Interviewer: The target is an FeS cluster biogenesis domain-containing protein from Paenibacillus, with this sequence: MKLSVDKHAAELYIREMGLAAGDALRIFVRLGGCGSVQPGLSLGIMKEVPRDPGIEQVVEGVRFYMEKDNLWYLDNRDLYVRYDGSEDDVYFDVQ

The starting nanobody, numbered sequentially along its chain, is: QVQLVESGGGLVQPGRSLRLSCAASGYTISNNRVAWYRQAPGKQRELVASISSRGKARYADSVKGRFTISRDNGKNTVYLQMNSLKPEDTAVYYCNVIFTSYWGQGTQVTVSS

Co-folded model of the target and the binder:
């Protein structure tokens, strides 16, 4: 179970969230949304300092992570943060 | 102090058009995704359209083909062109700078025969 963040996805977040090197982005489980791995749930992202990270990756100087208490959502699968250049948008992909 | 000011709302007949503006001051929105939301009385706020910092637009299914979101970074402003208005489009329309807490006060759009 790993976290893999596309470089272009990271660049989008840095630009649109005004991030600096050393900033951290929490990927978290939220209610609702489409494309859910678990019924009625999806993933969100926010700027937040890590408390007890389980999986993480630093890309373009920004720490992307998921807290240990949210890892159940992945069902022992890998999390990819991908960039869709045709939509100029990011999406989560659990494989 | 960051302000987002929506304007261009009003009372119109079905089938008519309105153009909403969301002007930002105190913050440069050229690097941000900006969205229009709407909220009708007794309903949850819903996403209507968004535009990425590079100008890629996305729309709710209920407005595709009728609404167009655009941006003019030189004026620090985002627009929503609303064509073929229906009574179901009646709501307060809000703009939001995505990934921030910056919201406008809203502008009323009423579509009534």
């Amino acid at each position: 179970m790993k976290l893999s963040v596309d470089k272009h996805a990271a660049e989008l977040y840095i630009r649109e969230m005004g991030l600096a090197a050393g900033d951290a982005l929490r990927i978290f489980v939220r209610l609702g949304g489409c494309g859910s791995v678990q019924p009625g749930l999806s993933l969100g992202i926010m700027k937040e300092v890590p408390r007890d990270p389980g999986i993480e990756q630093v890309v373009e100087g920004v720490r992307f992570y998921m807290e240990k208490d949210n890892l159940w959502y992945l069902d022992n699968r890998d999390l990819y943060v991908r960039y869709d250049g045709s939509e100029d948008d990011v999406y989560f992909d659990v494989q | 102090q960051v302000q987002l000011v929506e304007s261009g709302g009003g009372l119109v007949q079905p089938g008519r058009s309105l153009r909403l503006s969301c002007a930002a001051s105190g913050y440069t929105i050229s690097n941000n995704r900006v969205a229009w939301y709407r909220q009708a009385p007794g309903k949850q706020r819903e996403l209507v359209a968004s535009i990425s910092s590079r100008g890629k637009a996305r729309y709710a299914d209920s407005v595709k083909g009728r609404f167009t979101i655009s941006r003019d970074n030189g004026k620090n402003t985002v627009y929503l062109q609303m064509n073929s208005l229906k009574p179901e489009d009646t709501a307060v329309y809000y703009c939001n700078v995505i990934f921030t807490s910056y919201w406008g006060q809203g502008t009323q759009v009423t579509v009534s025969s």

Designer: All structures and binding effects here are computed estimates that experiments would have to confirm.

Interviewer: Is the N32H/R33L mutant predicted to be a better binder?

Designer: No, it is predicted to be worse. In CDR1, Asn32 hydrogen-bonds to the backbone of the target's Glu16, while Arg33 forms salt bridges with Glu16 and Asp89 and a hydrogen bond to the Asp88 backbone. Leucine can do none of Arg33's polar work, a plausible cost, though both residues change and the mutant has no reliable pose.

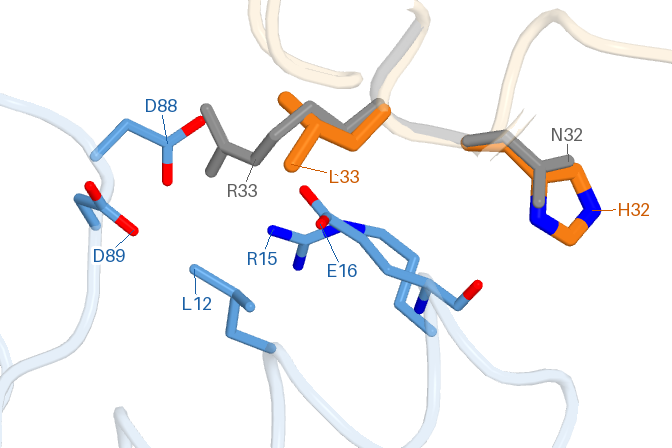
N32H/R33L overlaid on the earlier pose near target Glu16, Asp88 and Asp89, with old side chains gray, new ones orange and target residues blue. Throughout, dashed lines are the polar contacts of just the one model drawn; the text follows the consensus of the predictions, so the two can differ.

Interviewer: Is binding preserved, improved or reduced following N31W/S52R?

Designer: Reduced, the prediction says. Asn31 in CDR1 rests against the target's Arg15, and Ser52 in CDR2 hydrogen-bonds to its Asp88. Both replacements are much larger and may crowd these close contacts, but no dependable placement emerges to confirm that.

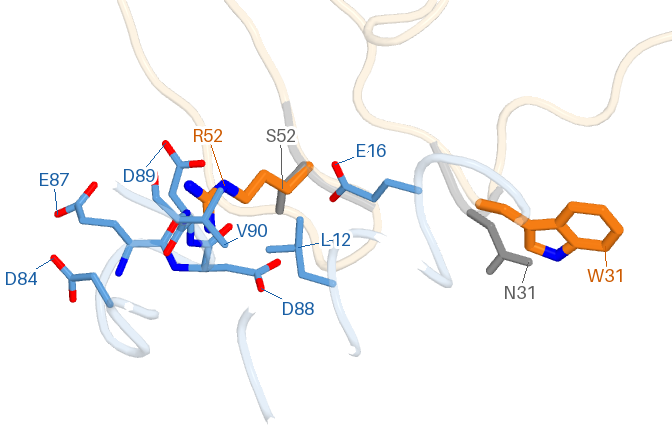
N31W/S52R overlaid on the earlier pose near target Glu16, Asp88 and Asp89.

Interviewer: If we introduce R54V/F99N, should we expect the binder to improve?

Designer: No, expect a decline. Arg54 in CDR2 lies against the target's Asp88 and the like-charged Arg15. Phe99 in CDR3 packs against target Tyr13, Glu16 and Met17. The mutant's pose is uncertain, and losing either the positive charge or the aromatic ring could be responsible.

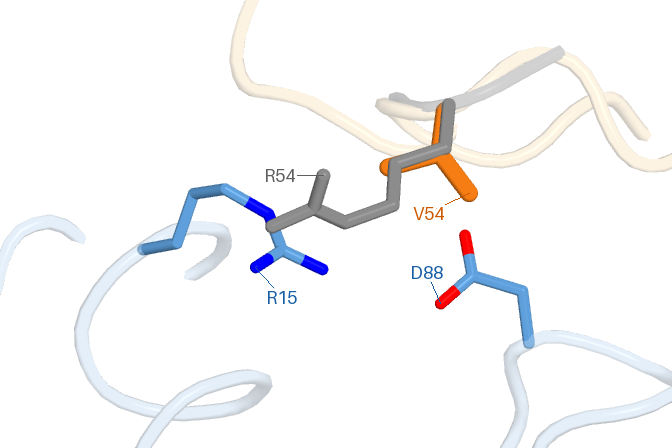
R54V overlaid on the earlier pose beside target Arg15 and Asp88.

Interviewer: In what direction, if any, would I98V/S101D move binding?

Designer: Upward, as modelled, so this becomes the working design. Both positions are in CDR3, where Ile98 only grazes the target's Glu16 and Ser101 makes no lasting contact. Neither replacement holds a contact either. Elsewhere, the binder's Arg58 gains packing with Glu87, while Asn31 loses it with Arg15 and Arg54 with Asp88. The contacts don't explain the gain.

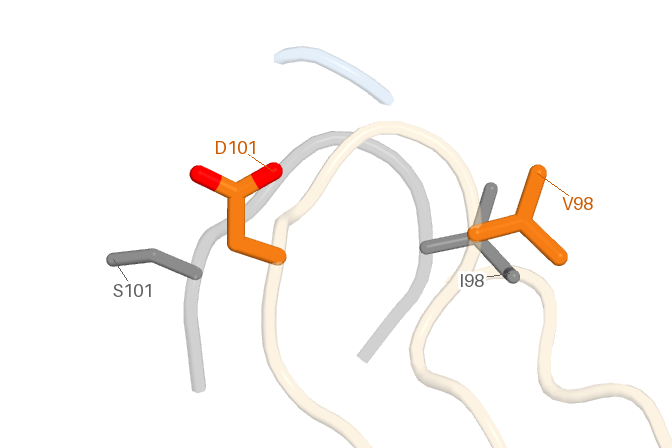
I98V/S101D, with no target residue close enough to draw.

Interviewer: Tell me whether R33Y/R58Y affects how the nanobody binds.

Designer: It seems to: predicted binding weakens greatly. Arg33 and the CDR2 residue Arg58 both form salt bridges with the target's Asp89, and Arg58 also leans on Glu87. Two tyrosines leave that acidic patch without those positive partners, which may be why the mutant finds no convincing pose.

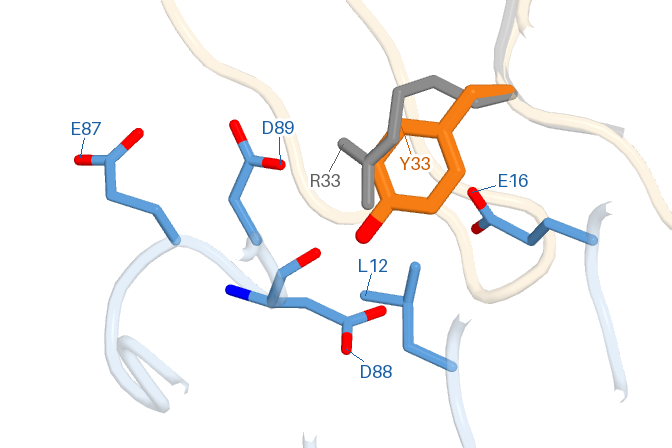
R33Y overlaid on the earlier pose near target Glu16, Asp88 and Asp89.

Interviewer: Is the N32P/F99T mutant predicted to bind better?

Designer: No, far worse, and its placement is unreliable. Asn32 only brushes the target's Glu16 in the working design, but proline could distort CDR1 right beside Arg33. Threonine, meanwhile, is probably too small to cover Tyr13, Glu16 and Met17 as Phe99 does. Either could account for the drop.

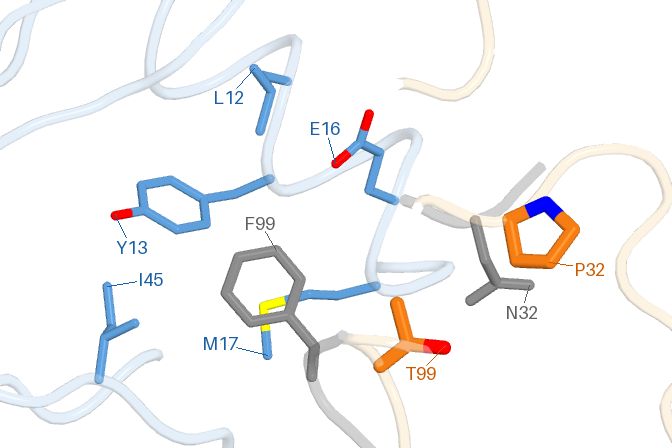
N32P/F99T overlaid on the earlier pose near target Tyr13, Glu16 and Met17.

Interviewer: Following K56V/R58K, is binding preserved, improved or reduced?

Designer: It is predicted to improve, and both CDR2 substitutions join the working design. Val56 packs against the target's Glu87 and Asp88 just as Lys56 does, suggesting that charge is dispensable there. Lys58 keeps the salt bridge to Asp89 and adds one to Glu87. That extra pairing may contribute, even as the binder's Ser53 loses its hydrogen bond to Arg15.

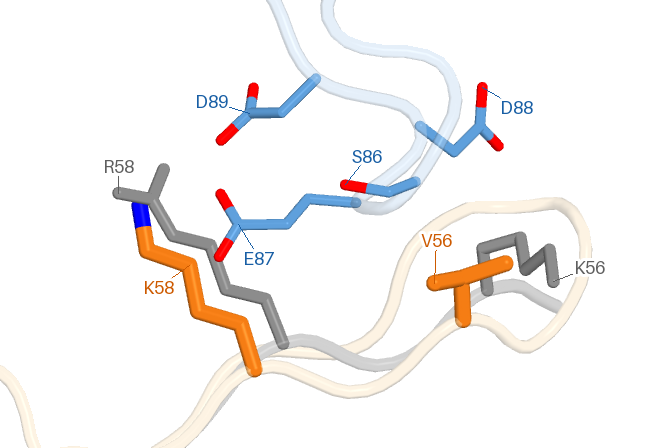
K56V/R58K beside target Glu87, Asp88 and Asp89.

Interviewer: Should we expect an improvement from N31E?

Designer: No, expect no meaningful change, so Asn31 stays. It packs against the target's Arg15, where a negative charge might seem welcome, but Glu31 only skims Arg15 and Glu16 and forms no salt bridge. Other shifts seem to balance: the binder's Arg33 gains a salt bridge to Glu16, for instance, while Phe99 loses touch with Leu12.

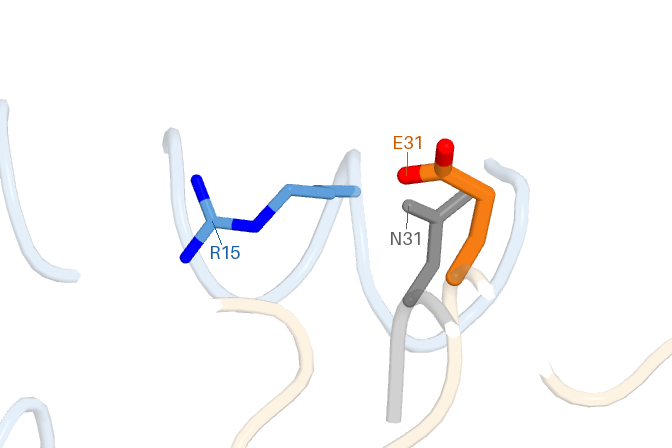
N31E beside target Arg15.

Interviewer: Which way, if at all, would R33D/F99W move binding?

Designer: Sharply downward in the prediction, with no trustworthy pose. Arg33 pairs with the target's Asp89 and hydrogen-bonds to the backbone of Glu87 and Asp88, so aspartate would put a negative charge among acids. Phe99 now covers target Leu12, Tyr13, Glu16, Met17 and Ile45. Repulsion at position 33 is a likely cause, and the tryptophan's own effect cannot be separated.

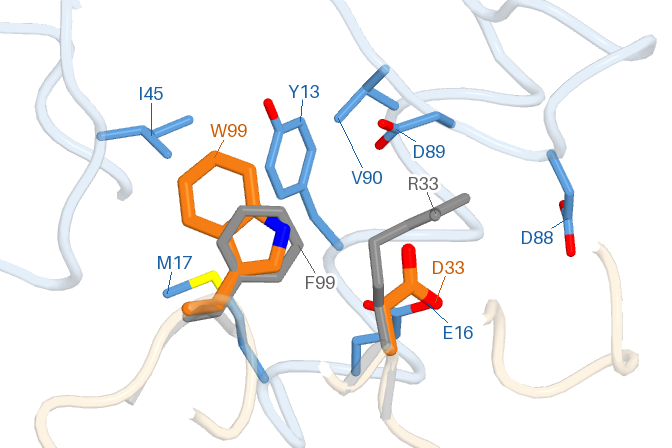
R33D/F99W overlaid on the earlier pose near target Tyr13, Met17, Asp88 and Asp89.

Interviewer: Tell me whether Y27L/R54D affects binding.

Designer: It appears to: modelled binding is much weaker. Tyr27 in CDR1 makes only glancing contact with the target's Glu16, and Arg54 sits near the like-charged Arg15. Aspartate might be expected to relieve that repulsion, yet the mutant cannot be placed with confidence. This pair alone doesn't show which substitution matters.

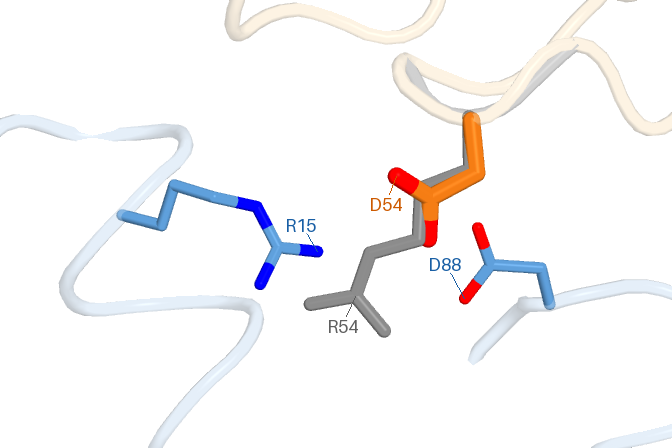
R54D from the double mutant, overlaid on the earlier pose beside target Arg15 and Asp88.

Interviewer: Is R54D by itself predicted to give a better binder?

Designer: No, it is predicted to be far worse, again without a settled pose, so this substitution is enough to cause such a drop. Position 54 neighbours the target's Asp88 as well as Arg15. I infer that suiting the broadly acidic surface matters more than avoiding one like charge.

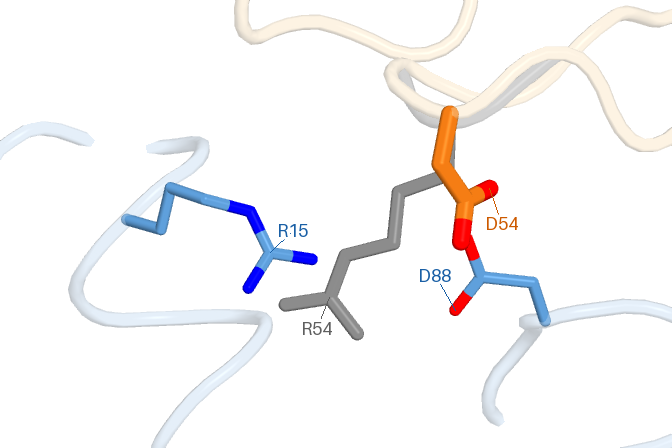
R54D alone, overlaid on the earlier pose beside target Arg15 and Asp88.

Interviewer: Does S53N/F99Y preserve, improve or reduce binding?

Designer: It reduces predicted binding. Ser53 in CDR2 lightly touches the target's Arg15 and Glu16, and Asn53 adds only a faint contact with Asp88. Tyr99 keeps Tyr13, Glu16, Met17 and Ile45 but loses Leu12. Its hydroxyl may suit that largely hydrophobic patch poorly, though the asparagine could also be responsible.

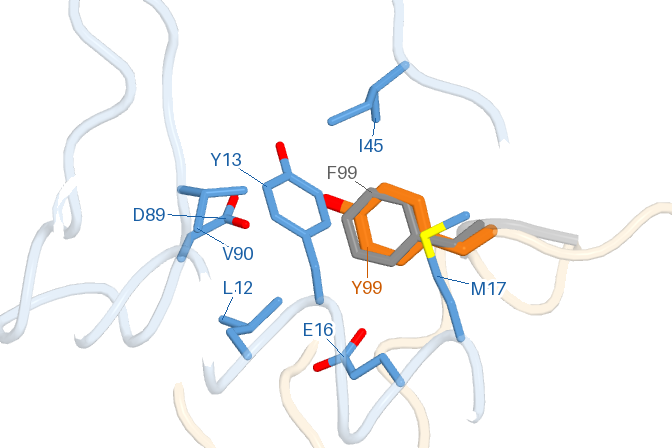
F99Y near target Leu12, Tyr13, Met17 and Ile45.

Interviewer: If we introduce R33K, should we expect improvement?

Designer: No, expect a steep decline. Lys33 retains the salt bridge to the target's Asp89 but loses the packing there, the hydrogen bonds to the Glu87 and Asp88 backbone, and a main-chain hydrogen bond to Glu16. Charge alone is evidently insufficient. Arginine's broad guanidinium group can donate hydrogen bonds to several partners at once, which this site seems to need.

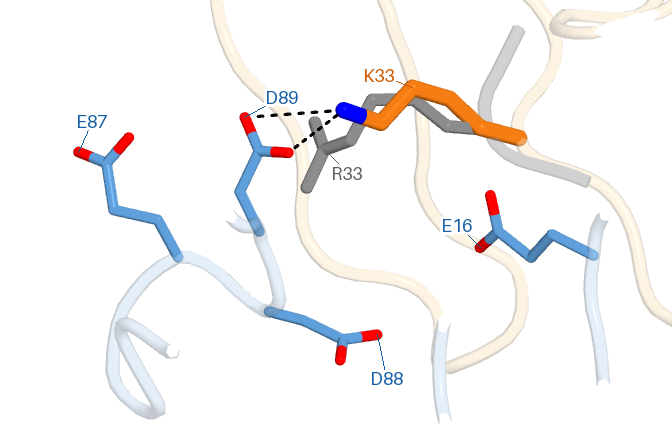
R33K near target Glu16, Glu87, Asp88 and Asp89.

Interviewer: In what direction, if any, would Y27H move binding?

Designer: Upward, by the prediction, and the working design takes on His27. Tyr27 just grazes the target's Glu16, and histidine makes no consistent contact, so the effect is probably indirect. The binder's Arg33 gains a salt bridge to Glu16 and Ser53 regains its hydrogen bond to Arg15, while a few other contacts lapse. Similar shifts accompany N31E without benefit, so they don't fully explain this.

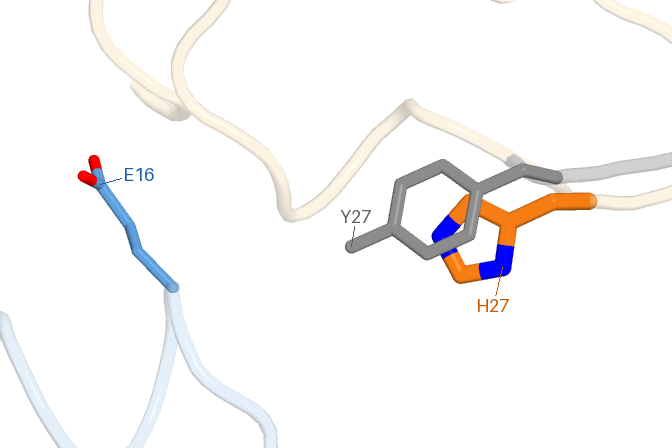
Y27H near target Glu16.

Interviewer: Tell me whether S52N/R54Y changes binding.

Designer: It seems to: computed binding falls a long way, leaving no credible pose. In the working design both CDR2 residues hold the target's Asp88, Ser52 by a hydrogen bond and Arg54 now by a salt bridge. Tyrosine removes the charge, and asparagine may be too large for the serine's place.

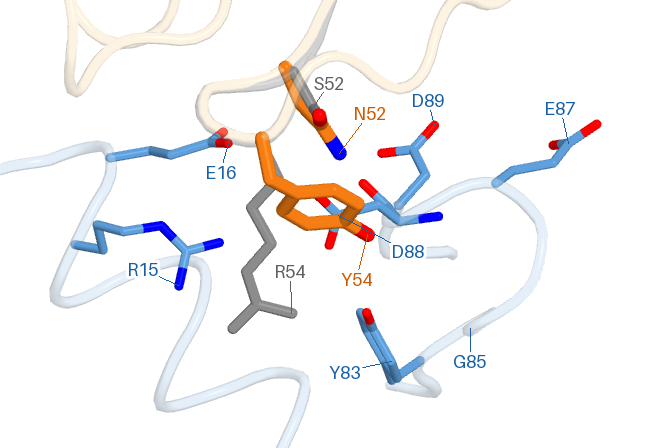
S52N/R54Y overlaid on the earlier pose near target Arg15, Glu87 and Asp88.

Interviewer: Is the R33N/S53H mutant predicted to be the better binder?

Designer: No, it is predicted to be much worse, and its pose is doubtful. Arg33 bridges the target's Glu16 and Asp89, while Ser53 hydrogen-bonds to Arg15 and Glu16. Asparagine lacks arginine's reach and charge, and histidine may crowd the serine's position, so both could disturb the network around Glu16.

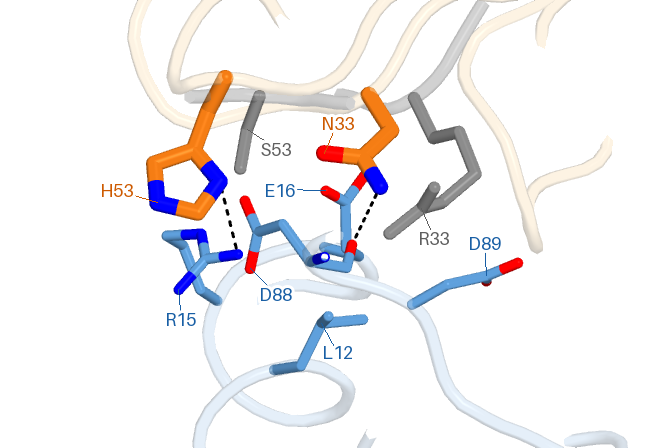
R33N/S53H near target Arg15, Glu16, Asp88 and Asp89.

Interviewer: Is binding preserved, improved or reduced following V34M/F99W?

Designer: Improved, according to the prediction, and both substitutions are kept. Position 34 in CDR1 has no stable target contact as valine or methionine. Trp99 keeps the packing on the target's Tyr13, Glu16 and Met17, gives up Ile45, and reaches Leu12 and Val90. The larger ring may fill this patch better, though Met34 could contribute indirectly. The result also points to the aspartate as the problem in R33D/F99W.

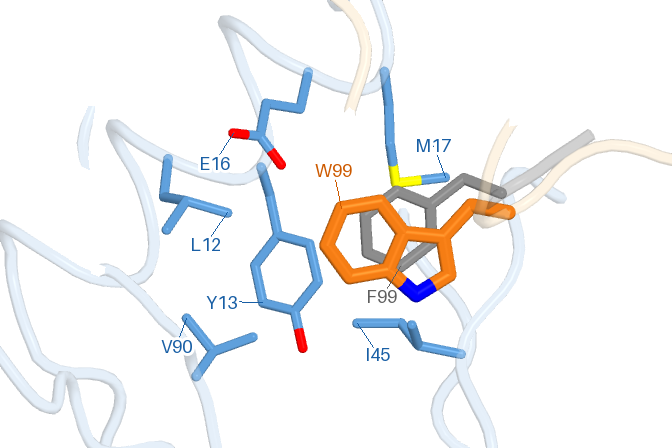
F99W near target Leu12, Tyr13, Glu16, Met17 and Val90.

Interviewer: Which design comes out best overall?

Designer: That one, carrying Y27H/V34M/K56V/R58K/I98V/F99W/S101D. It is predicted to bind far better than the starting nanobody, with a confidently modelled interface. Its sequence is: QVQLVESGGGLVQPGRSLRLSCAASGHTISNNRMAWYRQAPGKQRELVASISSRGVAKYADSVKGRFTISRDNGKNTVYLQMNSLKPEDTAVYYCNVVWTDYWGQGTQVTVSS

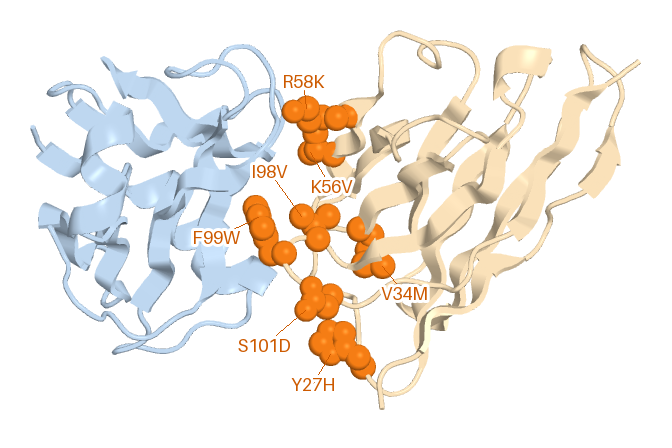
The final complex, with the target pale blue, the binder pale orange and side chains that differ from the start as orange spheres.

Interviewer: What does this target want from a binder?

Designer: The predictions favor positive charge facing its acidic Glu87, Asp88 and Asp89. On the binder, that means Arg33 linking this stretch to the helical Glu16, Arg54 pairing with Asp88 despite nearby Arg15, and Lys58 reaching Glu87 and Asp89. Small polar residues supply the close hydrogen bonds: Ser52 to Asp88, Ser53 to Arg15 and Glu16, Asn31 to Arg15, and Asn32 to the Glu16 backbone. Valine provides enough packing at 56. Position 99 appears to need a large aromatic ring over the target's Leu12, Tyr13 and Met17, with tryptophan in the best design.

The clearest things to avoid are replacing Arg33, even with lysine, and making position 54 acidic. The predictions also disfavor enlarging either serine or putting a small polar residue at 99, though that evidence comes only from paired substitutions.